# A nanobody on the sulfur carrier subunit of molybdopterin synthase

The surface covered by this nanobody was largely nonpolar. On the target, the sulfur carrier subunit of a bacterial molybdopterin synthase, β-strands displayed phenylalanine, methionine and leucine side chains, flanked by a more polar loop and by a loop bearing two prolines and another phenylalanine. All structures and binding outcomes described here were computed, not measured.

Target sequence: MITIKYFASLKSIAEKEEDSLDIENPISIDQLSDIISKTAPKMGAVIREKKVMISVNQEMASADTIIRDGDEVAFLPPFSGGSI

Starting nanobody, numbered sequentially along its chain: QLQLVESGGGLVQAGGSMRLSCAASGSLKNSMFGWHRQAPGKQRELVAAIIEGVTLYDDSVKGRFTISRDNTKNTVYLQMNSLKVEDTAVYYCARYDLHGLDDTEYWGQGTQVTVSS

Computed backbone of the complex, before any changes:
């Protein structure tokens, strides 16, 4: 099970403050985006358009980040020019 | 009118420590704060952020830098330890206002940090 937290205006986009997700195998950010899109399509779109900062266990995620069972994922709004 | 005032930058030897301060106008409540840095010829990068008690660090500074805040002084800090020459940059404090759908960003003017060998 992974924990997902949404901050700031992302709470309104996701229509929730936090969620949990059962996964059998480690997943990529793109795979997580697809799963989130099933219940929150606007939030899925925001992730795919790279309009959020993503942390995994309080560490900044990159394109190569893999999410594993027990991880905490947080979605934060980006600073202008800040999410590289 | 600036809403963020950075201070504490300057010259320091490698291995040294320095604390940056970012004084915000008004309450820190309902805001995300971040420290960014930009070295000459490089893209500006997020170094650390703090929101609702959650902190986030770039991998290059994890274990060496600590972001914190003092709500009574409306000030956010970046404690930098074990400084390296590659930490040399202009450091910017940023505030992301979390109210409603009108998220706004505020940036300080930056403070130079120079780490000499």
């Amino acid at each position: 099970m992974i924990t997902i937290k949404y901050f700031a205006s992302l709470k309104s986009i996701a229509e929730k403050e936090e969620d949990s997700l059962d996964i059998e195998n480690p997943i990529s950010i793109d795979q997580l985006s697809d799963i989130i899109s099933k219940t929150a399509p606007k939030m899925g779109a925001v992730i795919r358009e790279k309009k959020v900062m993503i942390s995994v266990n309080q560490e900044m995620a990159s394109a190569d980040t893999i999410i594993r069972d027990g991880d905490e994922v947080a979605f934060l709004p980006p600073f202008s020019g800040g999410s590289i | 009118q600036l809403q963020l005032v950075e201070s504490g930058g300057g010259l320091v030897q490698a291995g040294g420590s320095m604390r940056l301060s970012c004084a915000a106008s008004g309450s820190l409540k309902n805001s995300m704060f971040g420290w960014h840095r930009q070295a000459p010829g490089k893209q500006r990068e997020l170094v650390a952020a703090i929101i609702e008690g959650v902190t986030l660090y770039d991998d290059s500074v994890k274990g060496r830098f600590t972001i914190s805040r003092d709500n009574t002084k409306n000030t956010v800090y970046l404690q930098m330890n074990s400084l390296k020459v590659e930490d040399t940059a202009v450091y910017y404090c940023a505030r992301y206002d979390l109210h409603g759908l009108d998220d706004t960003e505020y940036w300080g003017q930056g403070t130079q940090v120079t780490v000499s060998s």

At the start, binder residues M32, H36, L46, A94, Y96, E105 and W107 surrounded target F79. In the binder's second complementarity-determining region (CDR2), I51 rested on target F7 and L76, while framework K62 formed a salt bridge with target E59. Each round made substitutions in the parent, meaning the best design up to that point.

## Round 1: I51→V + G100→S

Against the parent, I51→V + G100→S likely tied on predicted binding. Valine, a carbon shorter than isoleucine but still branched and nonpolar, preserved the packing against target F7 and L76. At binder position 100 in CDR3, neither glycine nor serine made lasting contact with the target. The starting design remained the parent.

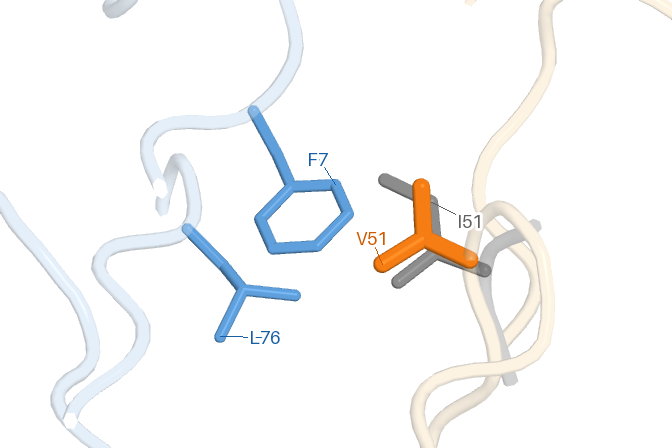
Binder I51→V beside target F7 and L76, with the old side chain in gray, the new one in orange and target residues in blue. In every panel, a dashed line is a polar contact in that particular model; a bond that most other predictions lack is treated as absent in the text.

## Round 2: V54→L + L98→F

On this prediction, V54→L + L98→F made binding stronger. In CDR2, V54 had only grazed target F7 and Q58, whereas the longer leucine settled against F7, A74 and L76. In CDR3, phenylalanine kept the contact of L98 with target A8 and added P77 and F79, both suitable partners for an aromatic ring.

The binder shifted, and its G100 gained a backbone hydrogen bond to target S9. Fuller coverage of nonpolar surface plausibly explained the gain, although neither substitution could be credited alone. Both were carried forward.

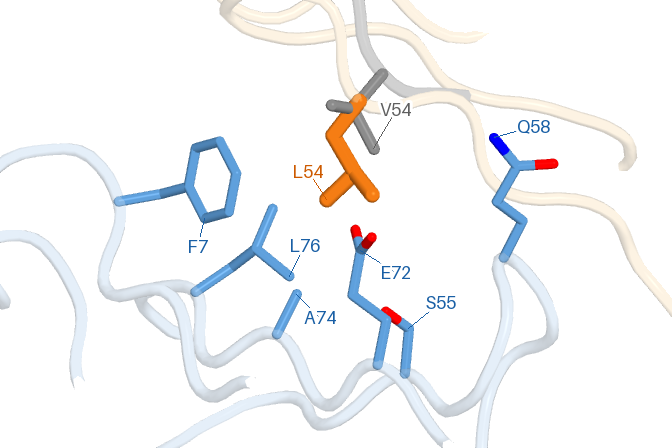
Binder V54→L among target residues including F7, Q58, A74 and L76.

## Round 3: L54→G

For L54→G, the computed call was worse binding. Without a side chain, binder position 54 lost target A74 and L76 and scarcely reached F7. The binder moved, and its E52 lost both its packing on target F7 and a salt bridge to K11. The leucine, which was retained, seemed to cover the strand surface and also to steady its own loop.

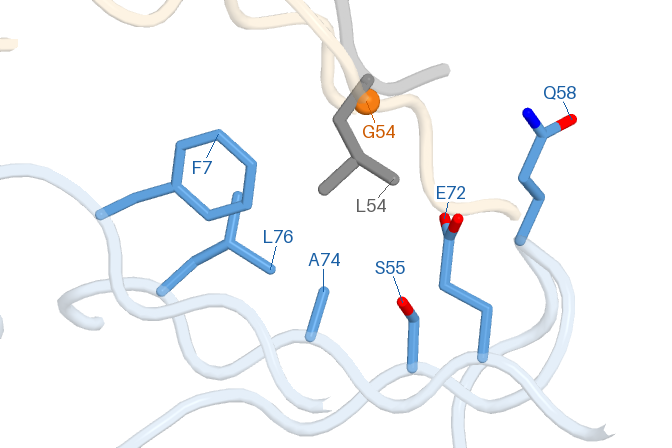
Binder L54→G facing target residues including F7, A74 and L76.

## Round 4: E52→W + T55→H

E52→W + T55→H probably impaired binding, and the predicted loss was large. In the parent's CDR2, E52 had lain against target F7 and paired with K11, while T55 had brushed target Q58. The variant could not be placed reliably on the target, so its contacts were unknown. Trading a charge partner for a bulky indole may have hurt, but histidine could also have contributed. Neither was kept.

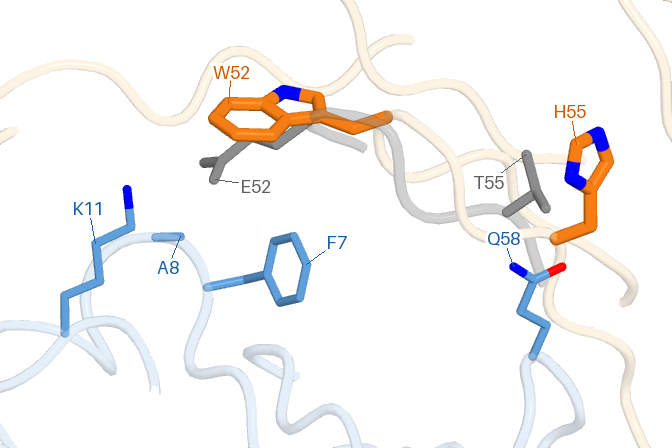
Binder E52→W + T55→H with target F7, A8, K11 and Q58.

## Round 5: T55→P + L56→M

Once T55→P + L56→M was introduced, the nanobody became a much tighter binder in the model. Proline packed against target Q58, which threonine had hardly met. Methionine kept the contacts of binder L56 with target Q58 and L76 and extended to M53, S55 and M60.

A flexible, unbranched side chain may have followed this surface better than leucine, while proline may have stiffened CDR2. Their contributions were not separated, and both entered the parent.

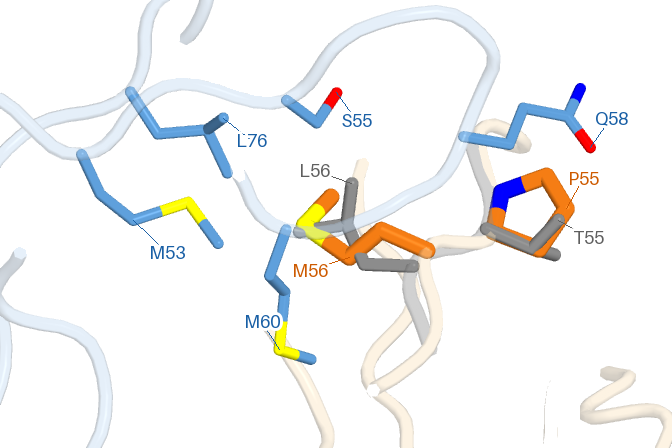
Binder T55→P + L56→M against target M53, S55, Q58, M60 and L76.

## Round 6: M32→L

It seemed that M32→L left predicted affinity for the target lower. In CDR1, methionine had touched target L76 and F79. Leucine kept F79 but exchanged L76 for M53, and binder E52 lost a hydrogen bond to the backbone of target A8. Since both side chains are nonpolar, the likelier cause was the shorter, branched shape of leucine. Methionine stayed.

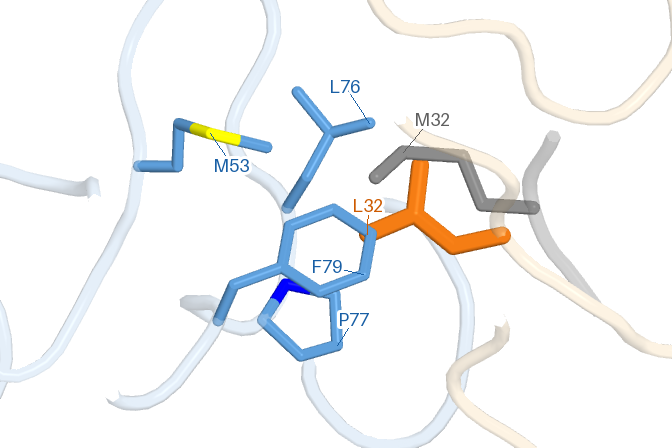
Binder M32→L near target M53, L76, P77 and F79.

## Round 7: N30→S

Set against the parent, N30→S likely tied on computed binding. Neither asparagine nor serine at this CDR1 position engaged the target consistently, so exchanging one small polar group for another had little to disturb. The substitution was not carried forward.

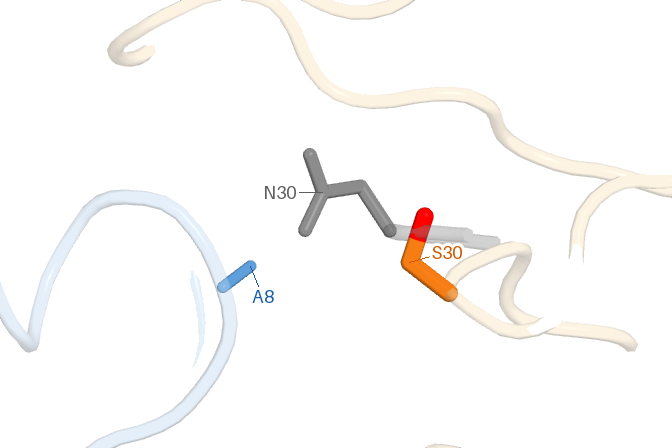
Binder N30→S with target A8.

## Round 8: M56→D + F98→M

On this prediction, M56→D + F98→M made binding far weaker. Binder M56 had spanned the patch around target M53, M60 and L76, and binder F98 had covered target A8, P77 and F79. No dependable arrangement of the new complex emerged. Burying a carboxylate on a largely nonpolar patch would be costly, but the aromatic ring was removed at the same time, so the cause stayed open. The parent was unchanged.

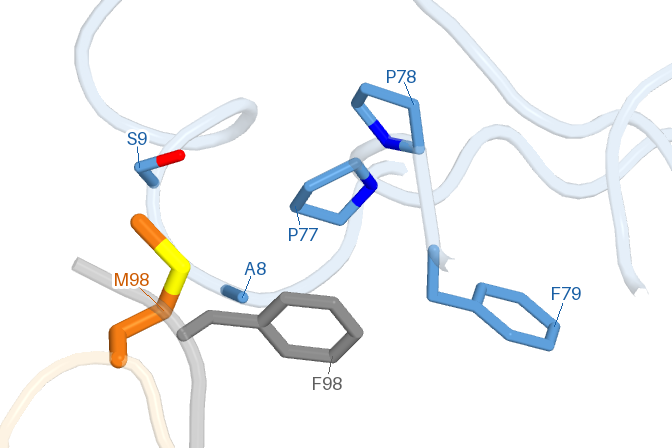
Binder F98→M, with the variant laid onto the parent's pose, near target A8, P77 and F79.

## Round 9: E52→D + Y96→G

For E52→D + Y96→G, the predicted verdict was worse binding. Aspartate retained the charge and the contact with target F7, but the salt bridge to K11 and the hydrogen bond to the A8 backbone disappeared, perhaps for lack of reach. In CDR3, glycine only skimmed target F79, against which tyrosine had packed. Either loss could have mattered, and both substitutions were dropped.

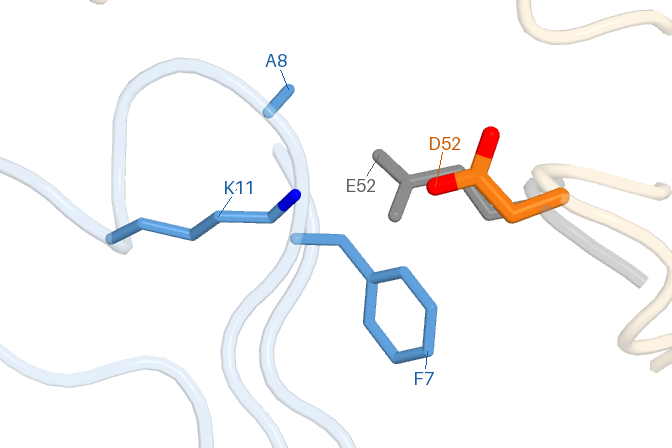
Binder E52→D beside target F7, A8 and K11.

## Round 10: M32→F + Y57→V

M32→F + Y57→V probably impaired binding, by a wide margin in the model. Phenylalanine touched target A8 in place of methionine's partners, L76 and F79. In CDR2, valine kept tyrosine's hydrogen bonds to target Q58 and M60, which ran from backbone to backbone. The contacts thus pointed toward binder position 32, although this pair alone could not establish that. Neither substitution was kept.

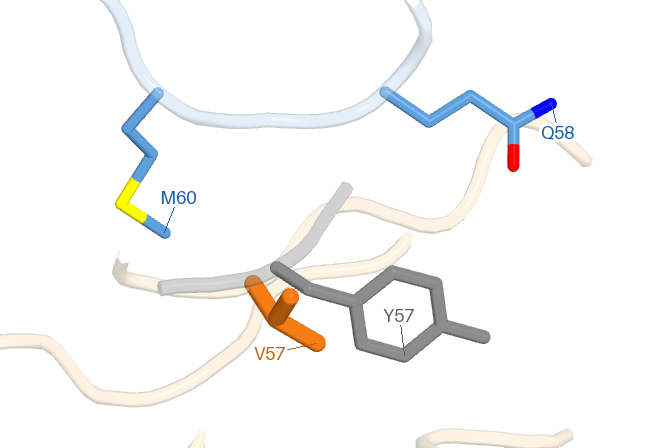
Binder Y57→V alongside target Q58 and M60.

## Round 11: M32→L + L101→D

Once M32→L + L101→D was introduced, the nanobody was predicted to be a weaker binder. Binder L32 again held target F79 without L76. In CDR3, L101 had rested on target I13, V46 and K51, but aspartate found no stable partner, and the binder shifted. Because M32→L had already lost on its own, any added cost of aspartate was uncertain. The parent stood.

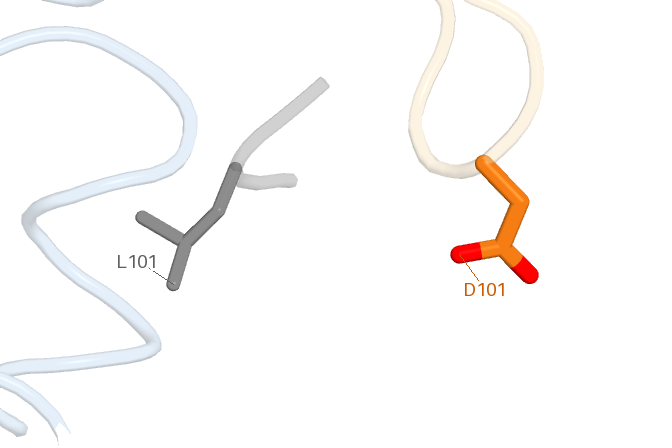
Binder L101→D, with the parent laid onto the new pose and no target residue close enough to be drawn.

## Round 12: M32→W + L54→W

It appeared that M32→W + L54→W left modelled affinity far lower. Binder W32 met target A8 and P77 instead of L76 and F79. Binder W54 kept leucine's contacts with target F7 and Q58 and added A74. The lost packing at position 32 was the more evident suspect, though tryptophan at 54 was never tested alone. Both were discarded.

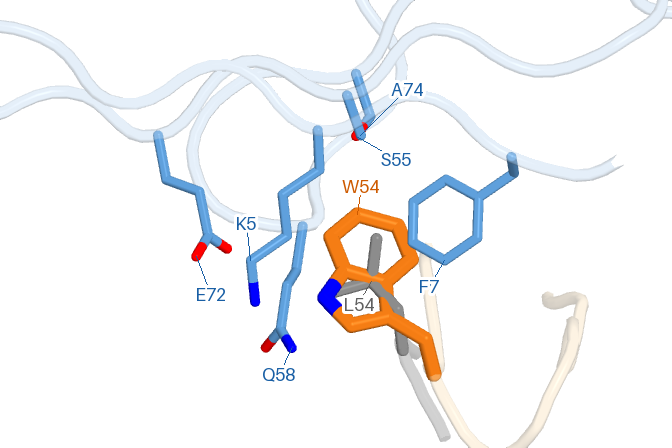
Binder L54→W among target residues including F7, Q58 and A74.

## Round 13: I51→T + L54→G

Against the parent, I51→T + L54→G likely lost heavily on predicted binding. Both CDR2 positions let go of target F7, leaving threonine only a glancing contact with target L76 and glycine one with Q58. The binder moved, and its E52 also parted from target F7. Removing nonpolar bulk from both positions apparently loosened the loop's hold on the strands. The parent was retained.

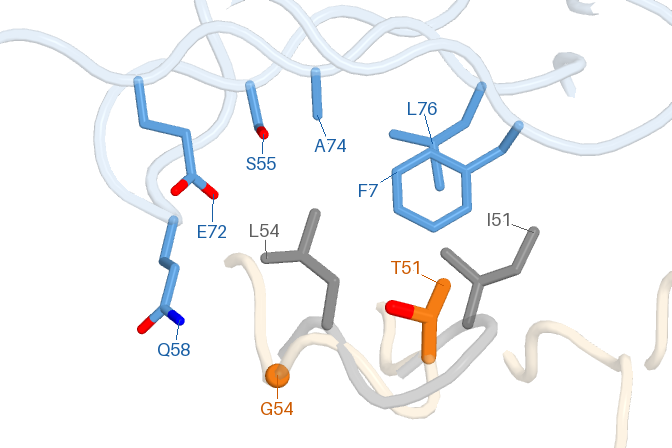
Binder I51→T + L54→G opposite target residues including F7, Q58 and L76.

## Round 14: M32→F

On this prediction, M32→F made binding much weaker. Phenylalanine gave up methionine's contacts with target L76 and F79 and formed no persistent ones of its own. This substitution alone was therefore enough for a large loss like that of round 10. A rigid ring presumably could not fit where a flexible chain had, and methionine again stayed.

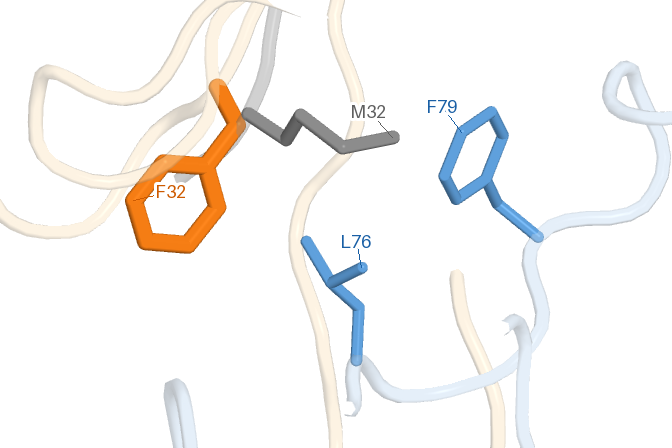
Binder M32→F with target L76 and F79.

## Round 15: I51→T

For I51→T, the computed call was far worse binding. Threonine still packed against target F7 and L76, so its own contacts did not explain the result. The binder did shift, losing the hydrogen bond from its E52 to target A8 and the packing of its F98 on target P77.

Valine, of nearly the same shape, had been tolerated in round 1, albeit in an earlier parent. This suggested a penalty for placing a hydroxyl against nonpolar surface. Isoleucine was kept.

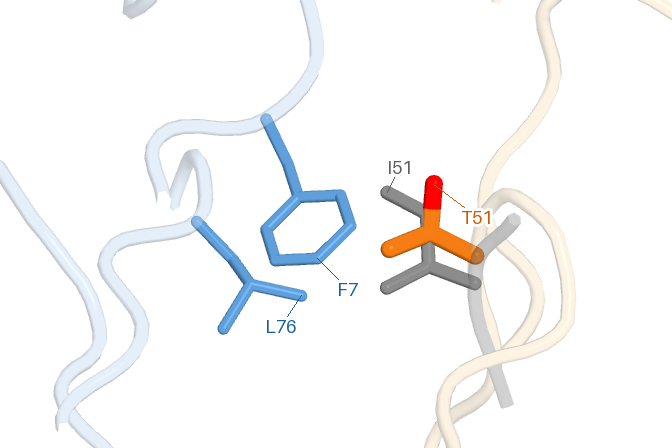
Binder I51→T beside target F7 and L76.

## Round 16: Y96→K

Y96→K probably improved binding, according to the model. Like tyrosine, lysine packed against target F79, and it added a hydrogen bond to the backbone of target P78. Its hydrocarbon stem can lie along a ring while its amino group reaches a carbonyl, a plausible source of the gain.

The binder shifted, bringing its M32 and L46 onto target M53 and its H36 onto F79. Those contacts had also appeared in losing variants, so they were a less persuasive explanation. Lysine entered the parent.

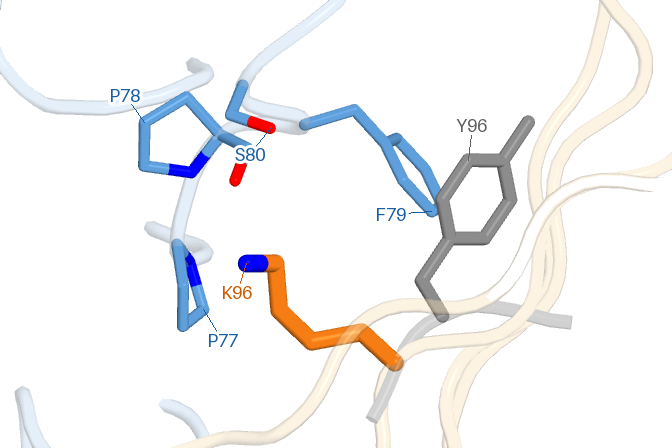
Binder Y96→K along target P77, P78, F79 and S80.

## Round 17: A49→D + F98→I

Once A49→D + F98→I was introduced, the nanobody was expected to be a far weaker binder. In CDR2, A49 had sat just within reach of target M60 and F79, while binder F98 had rested on target A8 and P77. The variant's position on the target was too uncertain to assign contacts. A charge near nonpolar side chains, the loss of the ring, or both may have been responsible. Neither substitution was adopted.

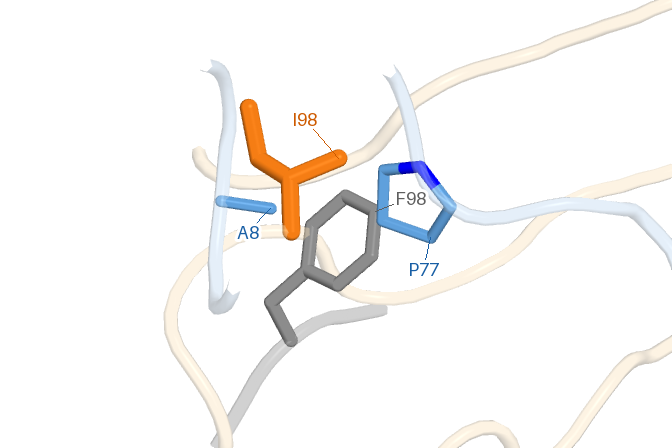
Binder F98→I, with the variant laid onto the parent's pose, beside target A8 and P77.

## The resulting design and what the target favored

The best design was the parent established in round 16, carrying V54→L + T55→P + L56→M + Y96→K + L98→F. Its interface was modelled with confidence, and its predicted binding was far better than that of the starting nanobody.

Final sequence: QLQLVESGGGLVQAGGSMRLSCAASGSLKNSMFGWHRQAPGKQRELVAAIIEGLPMYDDSVKGRFTISRDNTKNTVYLQMNSLKVEDTAVYYCARKDFHGLDDTEYWGQGTQVTVSS

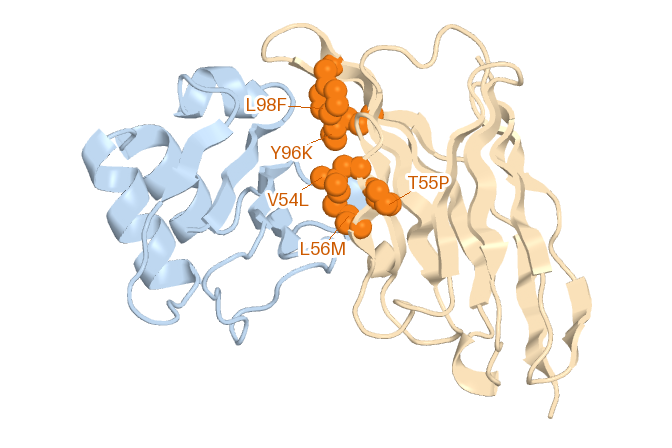
The whole final complex, with the target in pale blue, the binder in pale orange and side chains that differ from the start as orange spheres.

The predictions favored a nonpolar CDR2 face over target F7, M60 and L76, with a branched hydrocarbon at binder position 51, leucine at 54, and the proline and methionine pair at 55 and 56. Around target F79, they favored flexible methionine at binder position 32 and lysine at 96, which combined packing with a hydrogen bond. Phenylalanine at binder position 98, over target A8 and P77, and glutamate at 52, long enough to reach target K11, also belonged to the favored design, though neither position was varied alone.

The predictions argued against leucine or an aromatic ring at binder position 32, threonine at 51 and glycine at 54. Less directly, since the evidence came from paired substitutions, they disfavored aspartate at binder positions 49, 56 and 101, which lay near nonpolar surface. Overall, they favored nonpolar side chains matched in shape to the target, with charged groups placed where a partner lay within reach.